# Designing a Nanobody Against a Bacterial SET Domain Protein

The target is a bacterial SET domain-containing protein, possibly one domain of a longer chain. The site in question spans helices, strands and loops, and mixes acidic side chains with aromatic ones.

Target sequence: MIDIASMVNTQHKFKIRRSAPGMGLGLFAVAPIRKGEFVIEYTGELISNEEADKRRHTKYLFEVDDHTTIDGAARSNAARYMNHFCKPNVEAEIEAGQINFYALRNIEAGEELGYDYGKEYIDEFIKPHGCKCPKHARKQA

Starting nanobody (VHH) sequence: QVQLVETGGGLVQPGGSLRLSCTASGFTSRDSVETWYRQAPGKQRELVAVINRRLRLTNYTDSVRGRFTISRDNTKNMVYLQMNSLKPEDTAVYYCNVNRSESWGQGTQVTVSS

This is the structural model for those sequences.
């Protein structure tokens, strides 16, 4: 297990460990996080959207606005390890050119963090193959 | 109101390639998800490929994985589908969509025949 909390500019610590089967690594809270609290910034190289379109094999692009994208491929960007959740517990906000994640609800210690990659994306792809996120990996209670 | 225009279809031999283009007007959002669907005669419209605009993440239905590539050009606000190693079963009208809107373009016909 890699502890990369010391590598990010955040007031919280995180652990990177194996997520649910088929999802690879995930980002996990070490201590509780309250609803509405700042969680983590998505950091990386600021590039033009034109340059982002040329980086066709990277998985860590995050568009900031109509002109710029952050390429979060560096390992110092712990936020890159967050997986997609159909029912997310964090949400991104763009603030002064920064991508800042905030808690949508109270988050317990040890809980995996995830955000919605796009409702329409999930609806179109998960139905044929089954969603692996916590909501769809176990039947909704 | 979203308008969708698909181009780039045509007749091609098995093993050939085509590149489809989609222009979406009247809608701009960093959170948009763009998709390609296809519909063969007498069959339901099926998902082919998807791209998340904000993250540029892609996914594909199993029958095209490894052969088709979806991509986006933000400066032209265009979505592409590069189709390689085409097979007769890829014959269909191809449609793009944004955020599962109820608006559909006329589609572009792809015919794979020897």

All structures here are computed, so every effect on binding is a prediction and not a measurement. Numbering runs sequentially along each chain, following no antibody scheme, and all substitutions are in the binder.

## 1. Positions 58 and 59

What happens when CDR2 gains two aromatics, T to W at position 58 and N to Y at position 59? The result is a predicted loss. Neither this variant nor the starting design can be placed reliably on the target, so contacts offer no explanation. The starting design stays.

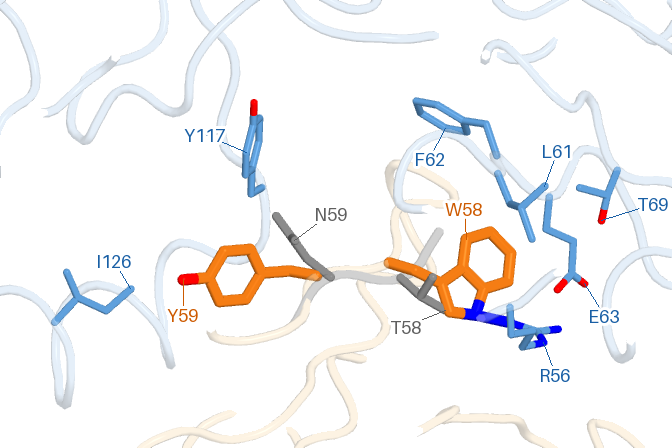
T to W at position 58 and N to Y at position 59, with the old binder laid onto the new pose, old side chains gray, new ones orange, and target residues including R56 and L61 blue. In every panel, a dashed line is a polar contact in that particular model; only those that persist from model to model count as bonds in the text.

## 2. Positions 33, 52 and 55

How does V to T at position 33 in CDR1 fare alongside N to G at position 52 and L to V at position 55 in CDR2? The calculation disfavors the combination, and it is dropped. With no trustworthy pose, the cause is unknown.

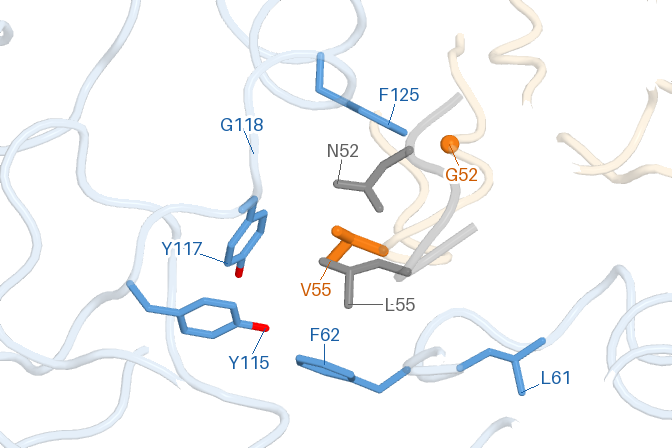
N to G at position 52 and L to V at position 55, near target F62 and Y117.

## 3. Position 52

What about N to I at position 52 alone? It is predicted to be beneficial. A credible pose emerges, with the binder's I52 against target Y117, plausibly because a hydrocarbon side chain suits that ring better than a polar amide does. This variant becomes the best design so far.

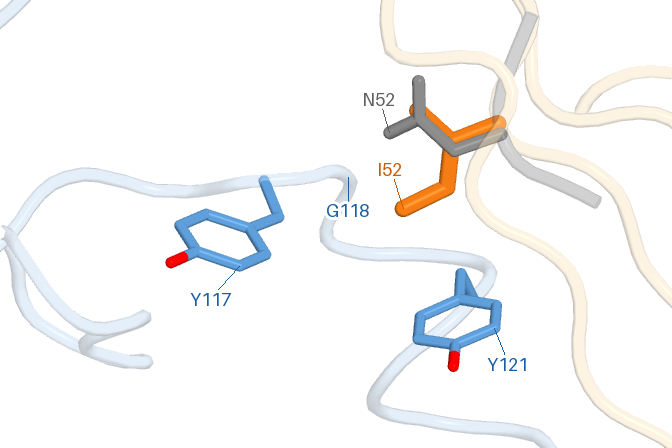
N to I at position 52, with target Y117, G118 and Y121.

## 4. Position 51

What does I to D at position 51, next door in CDR2, do? It brings a large predicted loss and is set aside. The binder's I51 has no lasting contact with the target, yet with aspartate the pose becomes uncertain. No lost contact at this position explains the result.

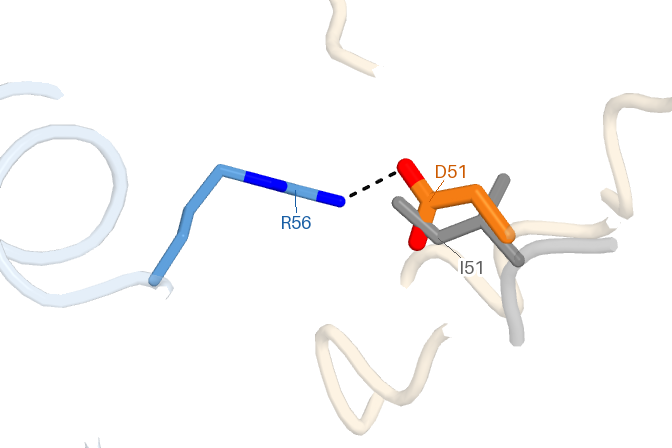
I to D at position 51, with target R56.

## 5. Positions 30, 56 and 99

What if each CDR changes, with R to K at position 30, R to I at position 56 and N to S at position 99? This variant is expected to be a much weaker binder and is discarded.

In the best design so far, binder R30 forms a salt bridge with target D66, and binder R56 forms them with target D53 and E63. Binder N99 has no stable contact. Isoleucine cannot pair with acids, which may contribute, but the variant has no reliable pose to check.

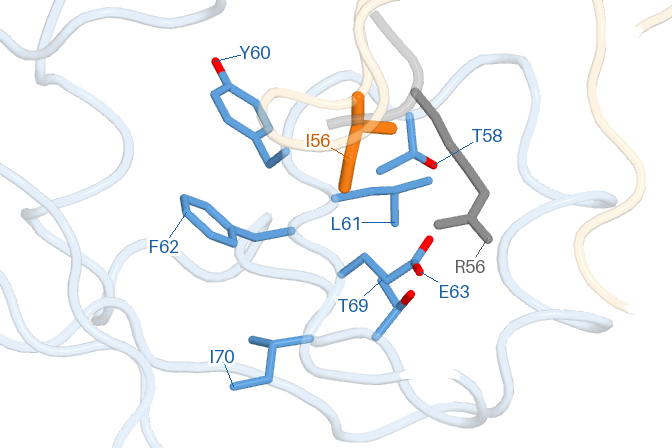
R to I at position 56, laid onto the earlier design's pose near target L61, E63 and T69.

## 6. Positions 55 and 56

How does CDR2 respond to L to F at position 55 and R to W at position 56? The pair is predicted to diminish binding, so the best design so far stands.

The pose shifts. Binder F55 keeps leucine's contacts with target F62 and Y117 and adds Y121. Binder W56 lies against target N49, A52, D53 and L61 and preserves a hydrogen bond to T69, but arginine's salt bridges are gone. The added packing may not repay that cost.

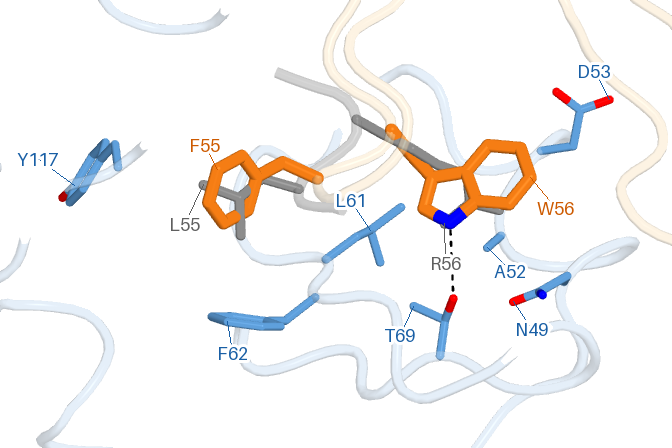
L to F at position 55 and R to W at position 56, with target D53, F62, T69 and Y117.

## 7. Positions 51, 55 and 56

What comes of combining I to D at position 51, L to F at position 55 and R to W at position 56? Together they give a predicted gain, and all three carry forward.

In a shifted pose, binder D51 forms a salt bridge with the target's R56, which binder W56 also rests against. Binder F55 nestles among target F62, Y115, Y117 and Y121, while binder R54 gains a hydrogen bond to the backbone of target D116.

Only D51 separates this variant from the previous one, so aspartate is favored here despite being strongly disfavored alone. Perhaps the aromatics position it to reach its partner.

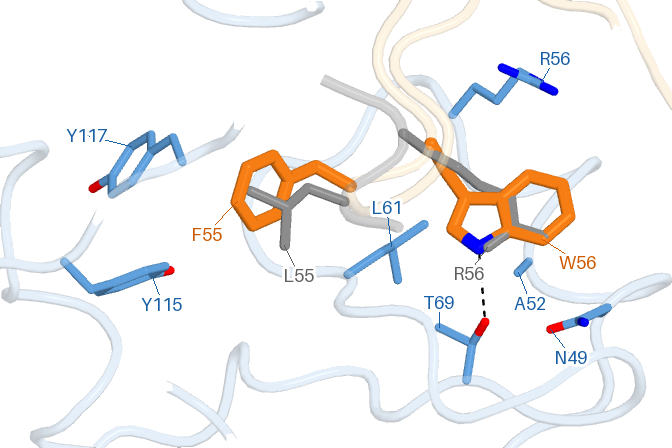
L to F at position 55 and R to W at position 56, with target R56, L61, Y115 and Y117.

## 8. Positions 55 and 56

What is the effect of F to I at position 55 with W to F at position 56? The pair is predicted to be strongly deleterious and is not kept. No convincing pose remains. Isoleucine offers no ring to the target's aromatic cluster, and phenylalanine lacks tryptophan's hydrogen-bond donor for target T69, suggesting that hydrophobicity alone is insufficient.

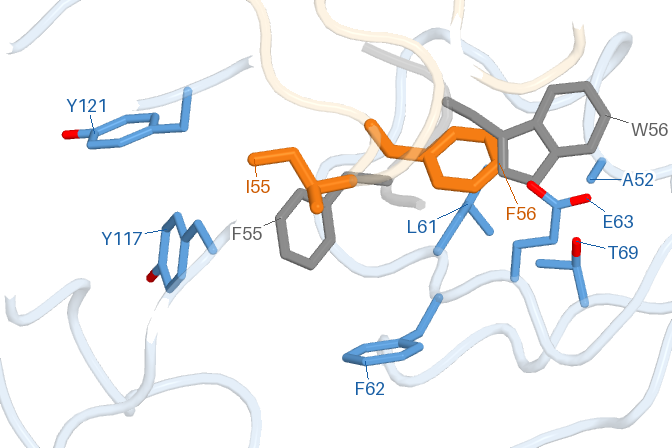
F to I at position 55 and W to F at position 56, with target F62, T69 and Y117.

## 9. Positions 53, 54 and 58

How do R to H at position 53, R to G at position 54 and T to V at position 58 affect CDR2? The calculation strongly disfavors them, and none is retained.

Beforehand, binder R53 only grazes target E63 and D66, and binder T58 leans on target R56. Binder R54 does more, touching target F62 and hydrogen bonding to the backbones of E63 and D116. Glycine may loosen this anchor, although the pose is now uncertain and the three effects cannot be separated.

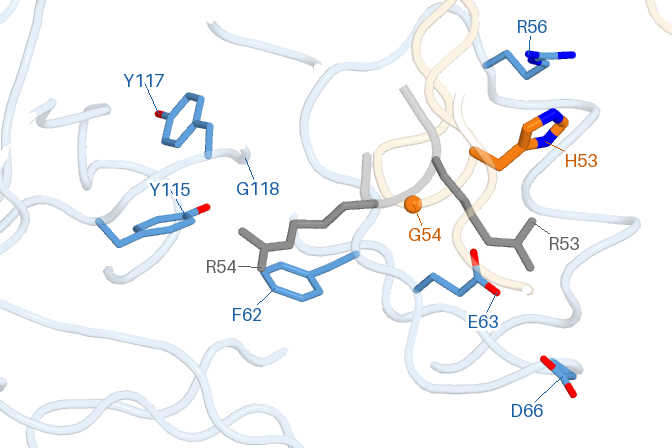
R to H at position 53 and R to G at position 54, with target F62, E63 and D66.

## 10. Positions 54 and 100

What follows from R to Y at position 54 and, in CDR3, R to D at position 100? A large predicted loss follows, so both arginines stay. Binder R100 forms a salt bridge with target E124, which aspartate would tend to repel. That reversal or the disturbed anchor at position 54 could explain why the variant finds no dependable pose.

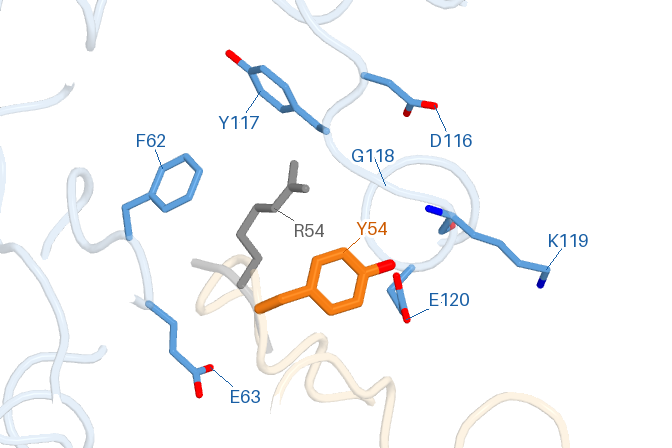
R to Y at position 54, laid onto the earlier design's pose near target F62, E63 and D116.

## 11. Position 55

How does F to M at position 55 compare? Methionine is predicted to diminish binding, and phenylalanine remains. Binder M55 still meets target Y115 and Y117 but misses F62 and Y121. Elsewhere, binder R30 regains its salt bridge, while binder R54 loses its bond to target D116 and binder L57 leaves target F125. A broad, rigid ring probably fills the cluster better than a flexible chain.

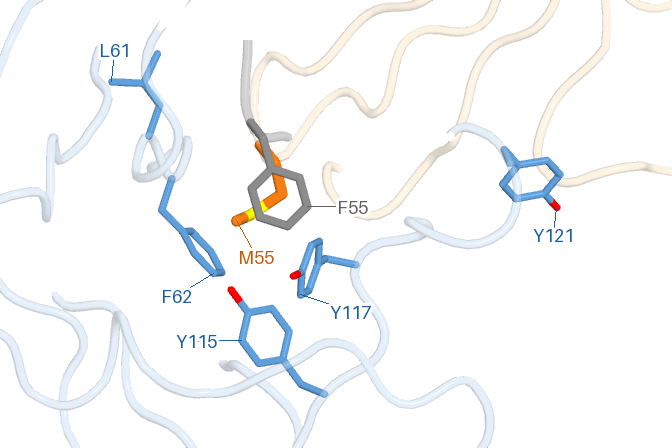
F to M at position 55, with target F62, Y115, Y117 and Y121.

## 12. Positions 34 and 58

What about E to N at position 34 in CDR1, with T to S at position 58 in CDR2? This variant is expected to be a stronger binder and becomes the best design so far.

The contacts explain little. Position 34 has no persistent target contact either way, and binder S58 merely brushes target R56 and F125, although binder W56 adds packing against target T69. Removing a negative charge may suit this acidic site, but neither substitution is tested alone.

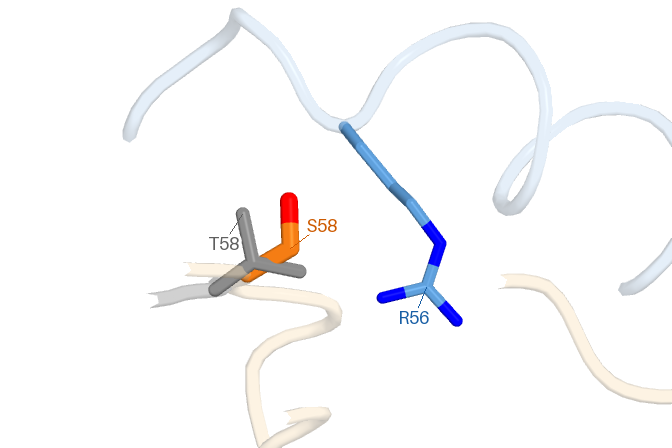
T to S at position 58, with target R56.

## 13. Positions 53, 57 and 100

Where do R to N at position 53, L to N at position 57 and R to L at position 100 lead? They are predicted to diminish binding sharply and are dropped.

In the best design so far, binder R53 pairs with target E63 and D66, binder R100 pairs with target E120 and E124, and binder L57 sits against target Y121 and F125. In the variant's altered pose, both asparagines only skim the target, and binder L100 meets target Y121. New salt bridges from binder R30 apparently cannot compensate.

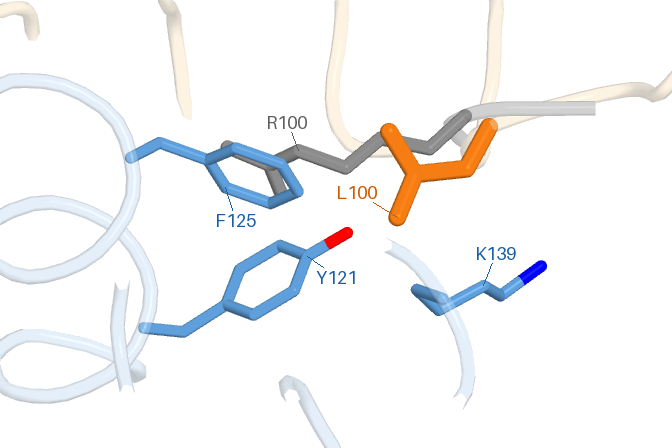
R to L at position 100, with the old binder laid onto the new pose near target Y121 and F125.

## 14. Positions 53 and 56

How does the design take R to I at position 53 and W to Q at position 56? The predicted loss is large, and neither is adopted. The pose is unresolved, but isoleucine cannot form salt bridges with target E63 and D66, and glutamine probably cannot cover the broad surface that tryptophan does.

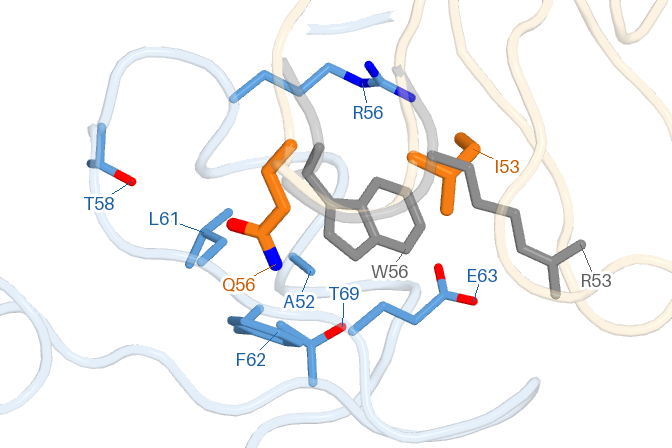
R to I at position 53 and W to Q at position 56, laid onto the earlier design's pose near target L61, E63 and T69.

## 15. Positions 54 and 55

What if a positive charge moves along CDR2, through R to V at position 54 and F to K at position 55? The move is predicted to be highly deleterious and is rejected. There is no reliable pose. Valine cannot mimic arginine's reach to the backbone of target D116 and Y117, and lysine would bring a charge into the aromatic cluster, so either could be responsible.

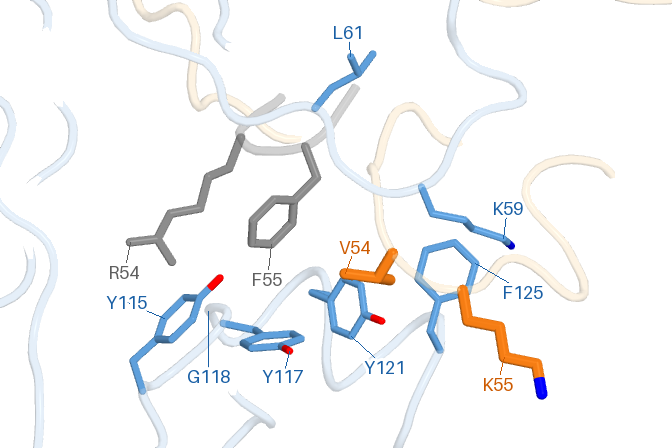
R to V at position 54 and F to K at position 55, laid onto the earlier design's pose near target Y115, Y117 and Y121.

## 16. Positions 33, 52 and 55

What results from V to I at position 33, I to G at position 52 and F to P at position 55? The variant is heavily disfavored by the calculation and is left behind.

Beforehand, binder V33 touches target E120, binder I52 meets target E124 and F125, and binder F55 occupies the aromatic cluster. Glycine and proline would remove packing surface and might reshape CDR2, though no firm pose confirms this.

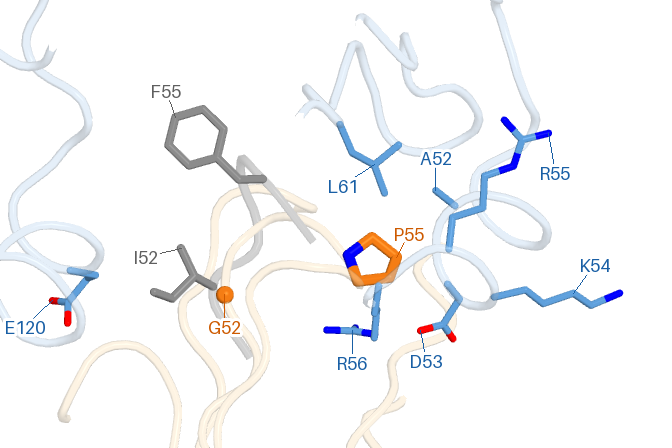
I to G at position 52 and F to P at position 55, laid onto the earlier design's pose with target R56, L61 and E120.

## What the predictions favor

The best design overall is variant 12, with a confidently modeled interface and a large predicted gain over the start. It carries E to N at position 34, I to D at position 51, N to I at position 52, L to F at position 55, R to W at position 56 and T to S at position 58.

Final sequence: QVQLVETGGGLVQPGGSLRLSCTASGFTSRDSVNTWYRQAPGKQRELVAVDIRRFWLSNYTDSVRGRFTISRDNTKNMVYLQMNSLKPEDTAVYYCNVNRSESWGQGTQVTVSS

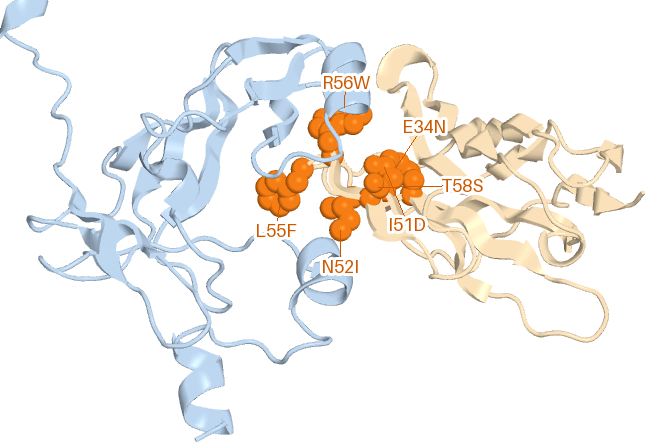
The final complex, with the target pale blue, the binder pale orange and side chains that differ from the start as orange spheres.

CDR2 carries most of the modeled interface. The predictions favor phenylalanine at position 55 for target F62, Y117 and Y121, and tryptophan at position 56 for the surface around target A52, L61 and T69, provided that aspartate at position 51 accompanies them to pair with target R56. Hydrophobic side chains at positions 52 and 57 appear to suit target F125.

Around this core, the models favor keeping arginines: position 53 for target E63 and D66, position 54 for the target's backbone, and position 100 for target E120 and E124. That evidence comes from combined substitutions, so each arginine's share is uncertain. The predictions argue against stripping these charges, putting glycine or proline into the CDR2 contact positions tested, replacing the aromatic pair with smaller or polar side chains, or separating that pair from the binder's D51.